The target is an MmcQ/YjbR family DNA-binding protein from Myxococcota.

Target sequence: MTDDHLSALLALCEAGKKDKEGWFHLPEGRHLTLYAAFNGASLSVARIADVKRDGELVVARTVKGETYMLAISDLFAGAVEASPAQSRKAGFV

Starting minibinder: GEYERVIKLSNLARLVESRFGSFSEEIARAVGEVLERYKRRFEAKGIRASIGPNRIELIARDRREGERLLLEMFREVLRAAREVAAAQ

In silico complex, binder last:
């Protein structure tokens, strides 16, 4: 995954500016999933709440409090979706 | 805090390979020495560590400390691998 691709995913999540420690905090209504592949296996990290770039690593904290450190070179896709609570009908609220 | 936090580093071997073009036997030995040193550091701080070929998992009561130590370990792995690669 390129830096531009990751930046586009974060923009789709409406992540805003990173904090003083380099973390992007995703709004509660946005769900980011990152997909990684390595050694003939794949990994998906769902419900990411926070993302940080540290050199060649993308550090992802999930809403469950798990932290994943993923090589950006192993990431091949990301998905951004609204939570059911944020997917309100008719665009209200 | 009272919560244990799972912290995972994916595919350390691939990270080293992507940086240096190969994961030679000499690089693997140097990386292994760093991992053994950090395994002792994790244990000294009460952090449970599972170190495998494709993934490293930590369970730490303080997530930020565990994250910092794991990132520090990763930087030391890259430094050690770079030193061996430069000597070849």
């Amino acid at each position: 995954m390129t830096d531009d691709h990751l930046s586009a995913l974060l923009a789709l999540c409406e992540a805003g500016k990173k904090d003083k420690e380099g973390w992007f905090h995703l709004p509660e209504g946005r769900h980011l999933t990152l997909y990684a592949a390595f050694n003939g296996a794949s990994l998906s990290v769902a419900r990411i709440a926070d993302v940080k770039r540290d050199g060649e690593l993308v550090v992802a904290r999930t809403v469950k409090g798990e932290t994943y450190m993923l090589a950006i070179s192993d990431l091949f896709a990301g998905a951004v979706e609204a939570s059911p609570a944020q997917s309100r009908k008719a665009g209200f609220v | 805090g009272e919560y244990e936090r799972v912290i995972k580093l994916s595919n350390l071997a691939r990270l080293v390979e992507s940086r240096f073009g190969s994961f030679s036997e000499e690089i693997a030995r140097a990386v292994g020495e760093v991992l053994e040193r950090y395994k002792r550091r994790f244990e000294a701080k009460g952090i449970r560590a599972s170190i495998g070929p494709n993934r490293i998992e930590l369970i730490a009561r303080d997530r930020r400390e565990g994250e910092r130590l794991l990132l520090e370990m990763f930087r030391e792995v890259l430094r050690a691998a770079r030193e061996v690669a430069a000597a070849q």

Every structure and outcome here is a computational prediction, and none comes from an experiment.

Does R14E make the binder–target association less stable? Yes, it is predicted to become less stable. R14, in the binder's first helix, rests against the target's F38 and forms a salt bridge with its D74. The mutant can't be placed on the target reliably, so its contacts are unknown, but putting a negative charge near D74 is a plausible cause. The starting design remains the baseline, the best design so far, from which the next mutant is made.

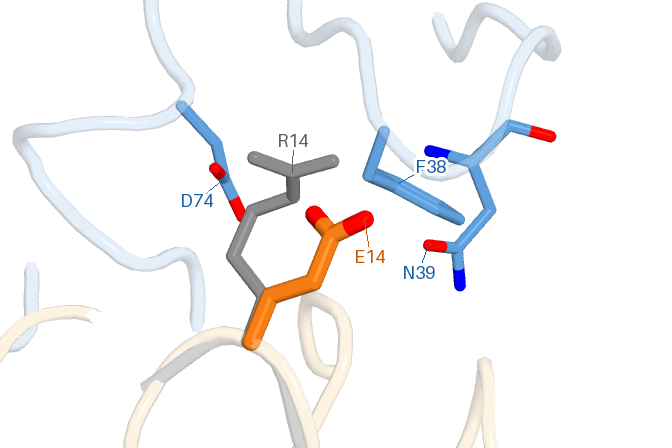
R14E laid onto the baseline's pose, with the old side chain in gray, the new one in orange and target residues F38, N39 and D74 in blue. Dashes in these pictures mark polar contacts in a single prediction; the text goes by what most predictions agree on, which may be fewer bonds.

Would the L78H mutant bind the target more weakly than the baseline, or more strongly? More weakly, the prediction says, so the change is dropped. L78, in the third helix, only grazes the target's E56, and the histidine version has no dependable bound structure. So slight a contact doesn't explain the loss.

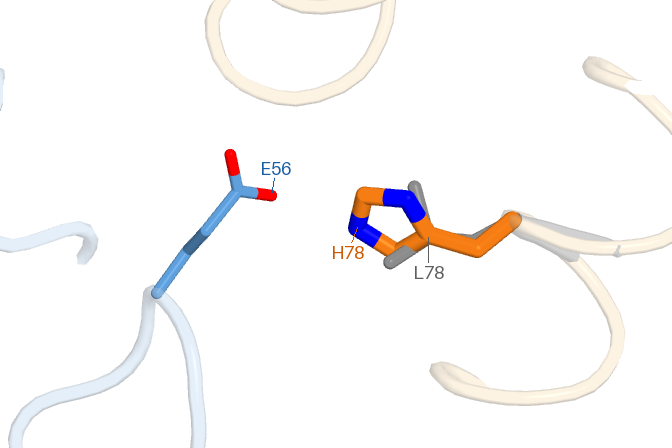
L78H laid onto the baseline's pose, beside target residue E56.

How would R19K together with G52R change the interaction with the target? It is predicted to strengthen it. In the first helix, lysine keeps arginine's packing and salt bridge with the target's E56. Position 52, in the second strand, has no lasting target contact before or after. Elsewhere, the binder's R5 starts to pack against the target's G65. None of this clearly explains the gain or tells us which change matters. Both join the baseline.

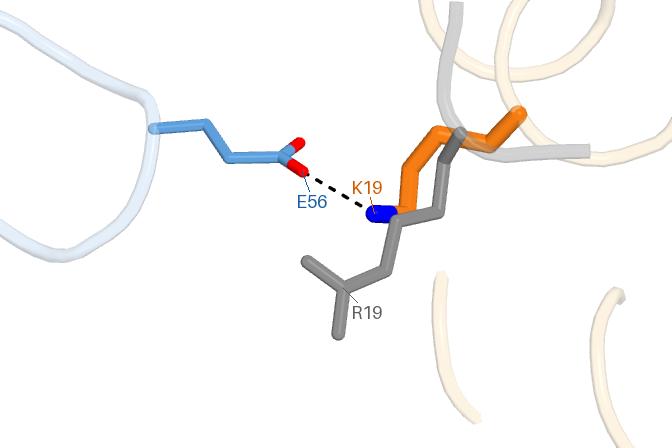
R19K beside target residue E56.

Does K8L make the association less stable? No, the modelled association becomes far more stable. K8, in the first strand, makes backbone hydrogen bonds with the target's T67 and M69 and leans on its Y68. L8 instead nestles against the target's L57 and M69.

Its neighbors swap jobs too. The binder's R5 takes over V6's backbone bond to target T67 and moves from target G65 to E66, while V6 replaces the binder's I7 in packing against T67. The strand appears to slide by one residue, which probably pays off by setting leucine on a hydrophobic patch that would suit lysine poorly. K8L is carried forward.

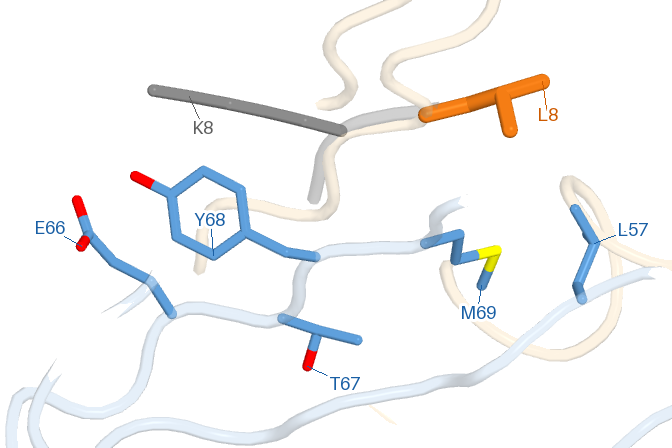
K8L with target residues L57, E66, T67, Y68 and M69.

Would a mutant with R63V and L71M bind more weakly than the baseline, or more strongly? Far more weakly, by prediction. Both positions are in the third helix. R63 packs against the target's R61 despite their shared charge, whereas valine only brushes target T67. M71 keeps leucine's contacts with the target's D54 and M69 and also reaches its L57, which the binder's L8 stops touching. Binder R5 loses its packing on target E66 as well, though the first helix gains contacts with target F38 and A71. Methionine may crowd out L8, or R63's packing may be missed. Neither change is kept.

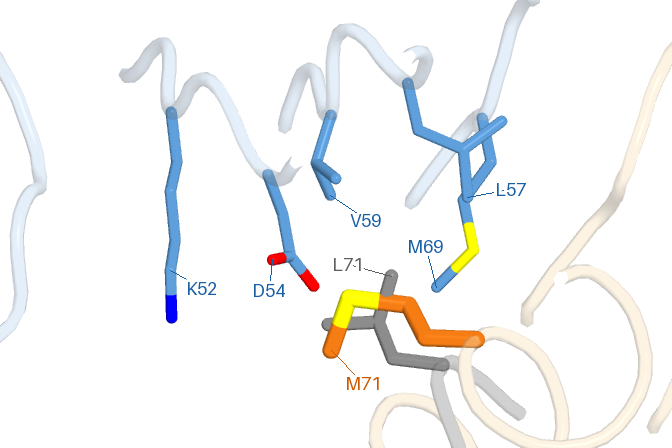
L71M with target residues K52, D54, L57, V59 and M69.

How would L71M paired with F74I change the interaction? It is expected to weaken it greatly, so the baseline stands. F74, also in the third helix, lies across the target's E56 and L57, and the smaller isoleucine reaches only L57. Once again M71 touches target L57 while the binder's L8 loses it. That repeat supports the crowding idea, although neither mutant isolates L71M.

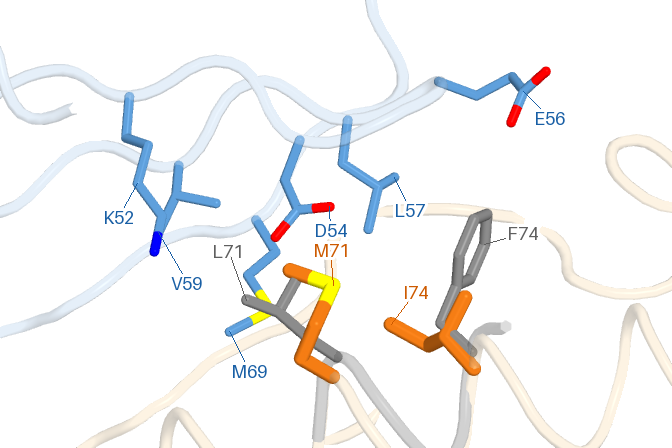
L71M and F74I with target residues K52, D54, E56, L57, V59 and M69.

Does S10L make the association less stable? No, computed stability is about the same. S10, in the loop after the first strand, hardly meets the target's F38. Leucine finds a nonpolar partner in the target's A71, but the extra contact brings no clear benefit, and serine stays.

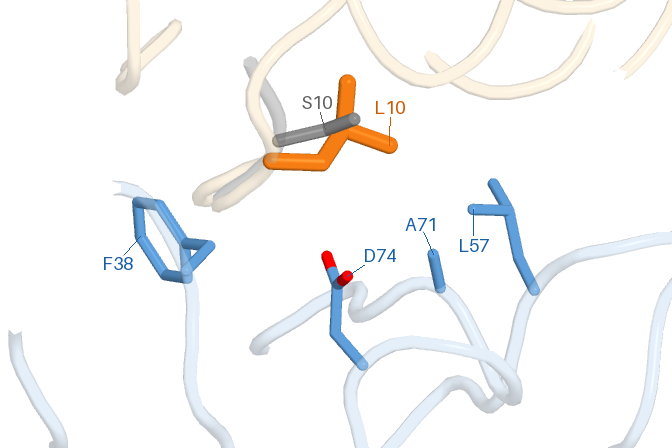
S10L with target residues F38, L57, A71 and D74.

Would the S10F mutant bind more weakly than the baseline, or more strongly? More weakly, according to the prediction. The ring merely skims the target's D74, much as serine skims its F38, and the binder's R5 stops packing against target E66. The loop may be paying to accommodate a bulky group that finds nowhere to bury itself. The change is dropped.

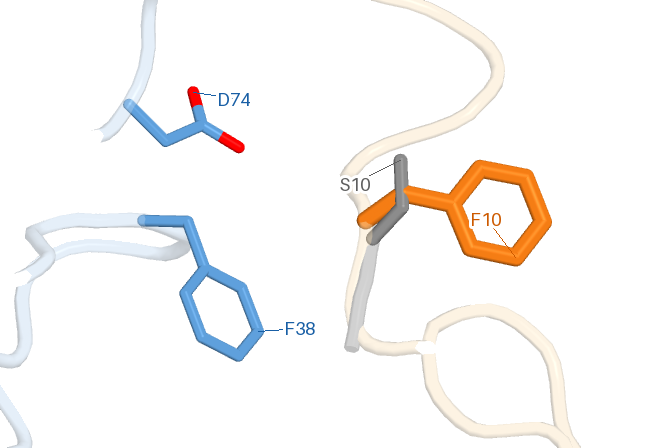
S10F with target residues F38 and D74.

How would E4Y change the interaction? In the model, it would strengthen it. Position 4, early in the first strand, makes only glancing contact with the target's G65 as either glutamate or tyrosine, and the binder's R5 loses its packing against target E66. The contacts don't account for the improvement. E4Y becomes part of the baseline.

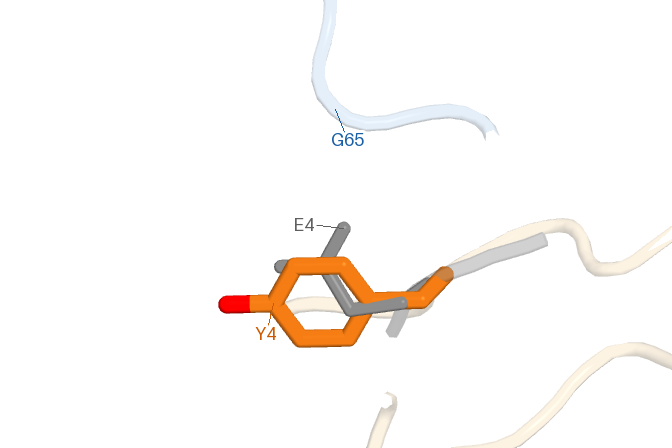
E4Y beside target residue G65.

Do Y4F and R75D together make the association less stable? No, predicted stability is about the same. Phenylalanine grazes the target's G65 just as tyrosine does. In the third helix, R75D turns a salt bridge with the target's D54 into a pair of nearby negative charges, while the binder's E67 gains a contact with target W23. Either that bridge is worth little or something else offsets its loss. The baseline keeps Y4 and R75.

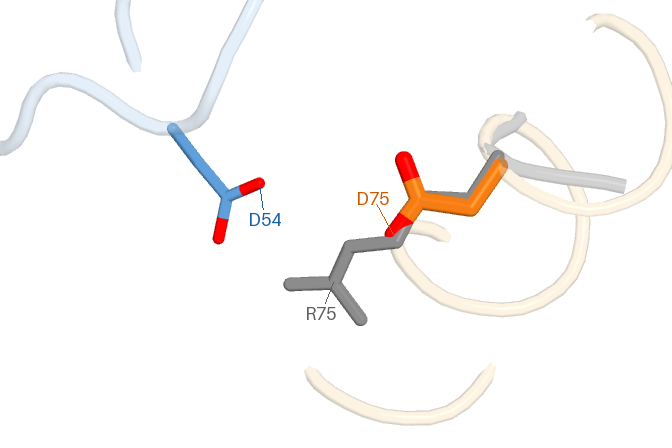
R75D beside target residue D54.

Would a mutant with S10D and L78T bind more weakly than the baseline, or more strongly? The prediction is weaker binding, and neither change is kept. In this baseline S10 lightly touches the target's D74, so aspartate puts one acid beside another. T78 gives up leucine's faint contact with target E56. Repulsion is a reasonable suspect, but so is threonine, which suits a helix less well than leucine.

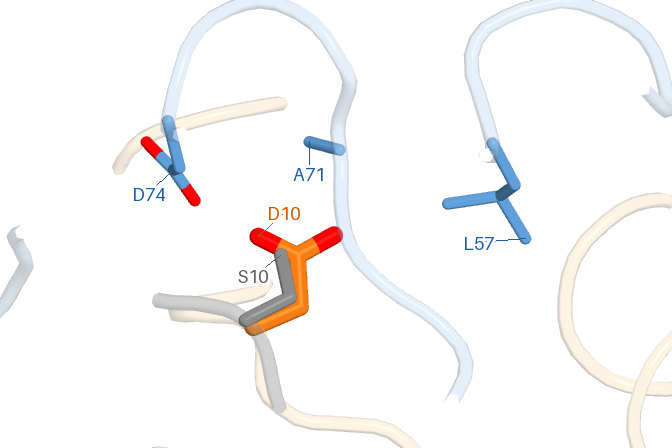
S10D with target residues L57, A71 and D74.

How would L8K change the interaction? It is predicted to weaken it sharply. Lysine leaves the target's L57 and M69 side chains and resumes its old role, bonding to the backbone of target T67 and M69 and resting on Y68. Several other contacts go too: binder R5's salt bridge with target E66, binder L9's packing on target Y68, and binder F74's on target E56. This reversal supports the view that position 8 sets how the strand lines up. Leucine stays.

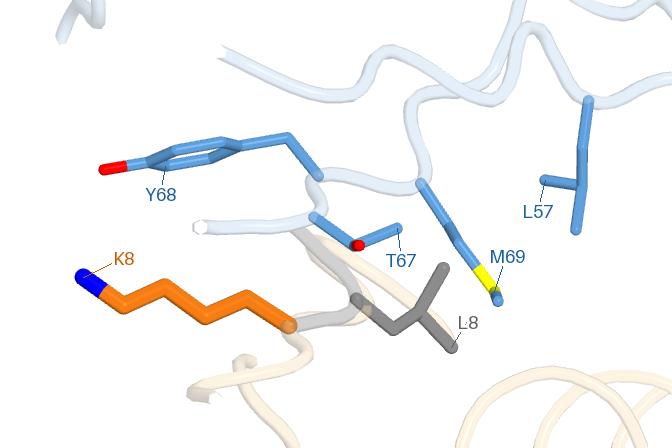
L8K with target residues L57, T67, Y68 and M69.

Do E67I and F74I together make the association less stable? Yes, the computed association becomes far less stable. The binder's E67, in the third helix, forms a salt bridge with target R61, hydrogen-bonds to target T67 and packs against both T67 and M69. Isoleucine keeps the packing and adds target W23, but can make neither polar bond. Meanwhile I74 loses target E56, and the binder's R63 no longer packs on R61. Either change could be responsible, and both are discarded.

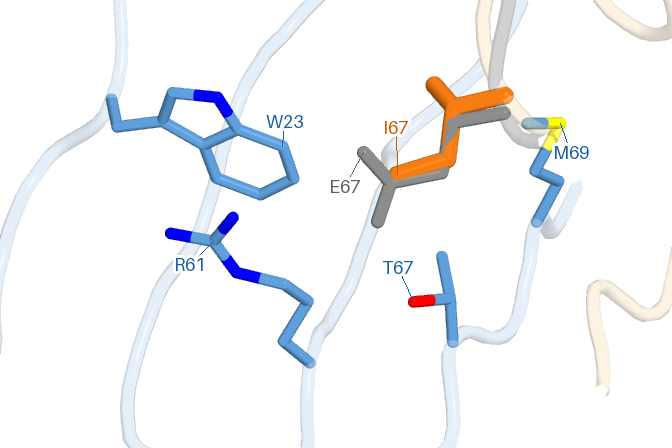
E67I with target residues W23, R61, T67 and M69.

Would the R14K mutant bind more weakly than the baseline, or more strongly? Probably neither, as the predictions are roughly equal. Lysine loses the salt bridge with the target's D74 and holds no consistent contact, while the binder's E67 picks up target W23. The bridge looks dispensable, but with nothing gained, R14 remains.

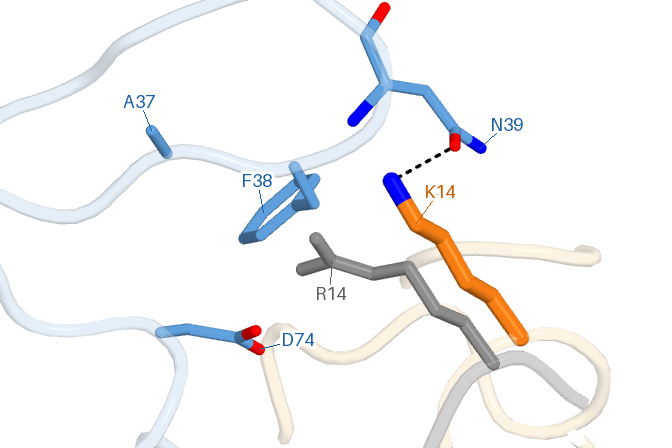
R14K with target residues A37, F38, N39 and D74.

How would F74P change the interaction? It is expected to weaken it severely. Proline still touches the target's L57 but not its E56, and the binder's K19 stops packing on E56 too. A new contact between binder L71 and target V59 doesn't make up for it. Proline lacks both the broad ring and the backbone NH that a helix relies on, so lost packing and a distorted helix may both contribute. F74 is retained.

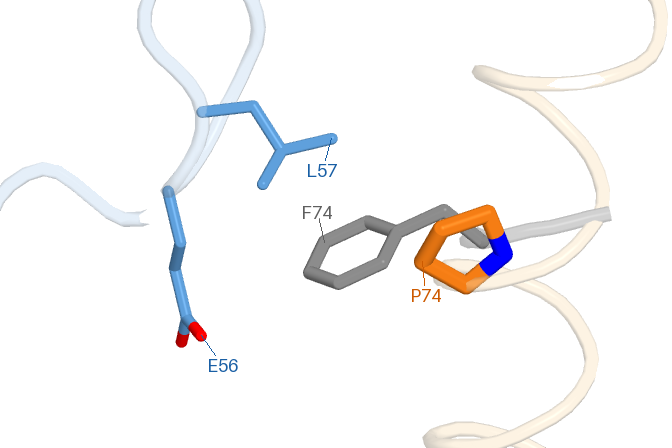
F74P with target residues E56 and L57.

Does L9M make the association less stable? No, modelled stability is about the same. L9, in the first strand, bonds to the backbone of the target's M69 and sits among its F38, L43, Y68 and L70. Methionine preserves all of this except the Y68 contact, probably because it is similarly sized and also hydrophobic. The baseline keeps leucine.

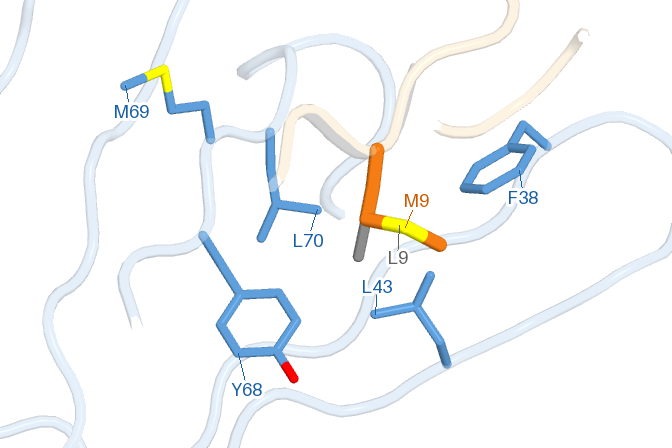
L9M with target residues F38, L43, Y68, M69 and L70.

Would the R14N mutant bind more weakly than the baseline, or more strongly? Probably neither, since predicted binding is roughly equal. Asparagine trades the salt bridge with target D74 for a light touch on target N39, and is not adopted. With lysine and asparagine both tolerated, the trouble with R14E looks more like added negative charge than a missing bridge, although that mutant comes from an earlier baseline.

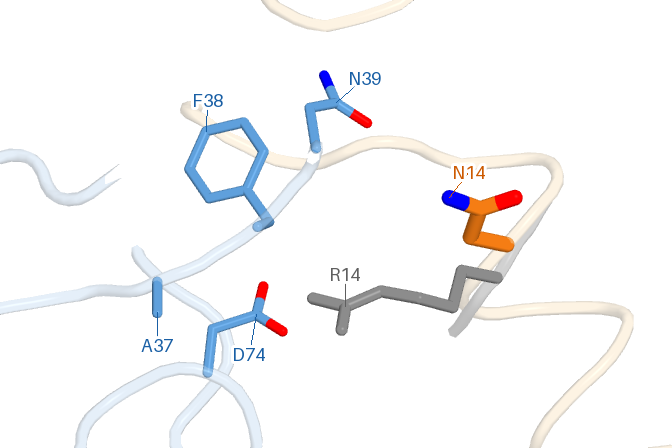
R14N with target residues A37, F38, N39 and D74.

The best design overall carries E4Y, K8L, R19K and G52R. It is predicted to bind far better than the starting design, and its interface is modelled with confidence.

Final sequence: GEYYRVILLSNLARLVESKFGSFSEEIARAVGEVLERYKRRFEAKGIRASIRPNRIELIARDRREGERLLLEMFREVLRAAREVAAAQ

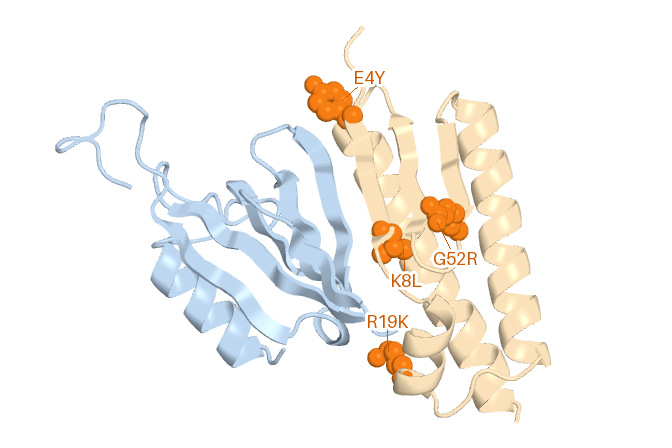
The whole final complex, with the target in pale blue, the binder in pale orange and the side chains that differ from the start as orange spheres.

So what does this target want from a binder? The predictions favor a strand that pairs with the target's backbone at T67 and M69, here through the binder's R5, I7 and L9, and that offers hydrophobic side chains on both faces. The clearest preference is for leucine over lysine at binder position 8, against the target's L57 and M69. Position 9 accepts leucine or methionine against the target's F38, L43 and L70. Tyrosine is favored over glutamate at binder position 4, as is the combination of K19 and R52 over the original pair, for reasons the contacts leave open.

The predictions also favor keeping the binder's third helix over the same hydrophobic patch, with L70 and L71 on target M69, the ring of F74 on target E56 and L57, and acidic E67 paired with target R61, which binder R63 also packs against. Much of that evidence comes from paired changes, so it supports the group better than any one member. The salt bridge from binder R14 appears optional, and the one from R75 may be too.

On the binder, the predictions argue against lysine at 8, phenylalanine at 10, proline at 74 and histidine at 78. They also discourage acids near the target's D74, at binder position 14 and possibly 10, and, more tentatively, a methionine at 71 that may compete with L8 for the target's L57.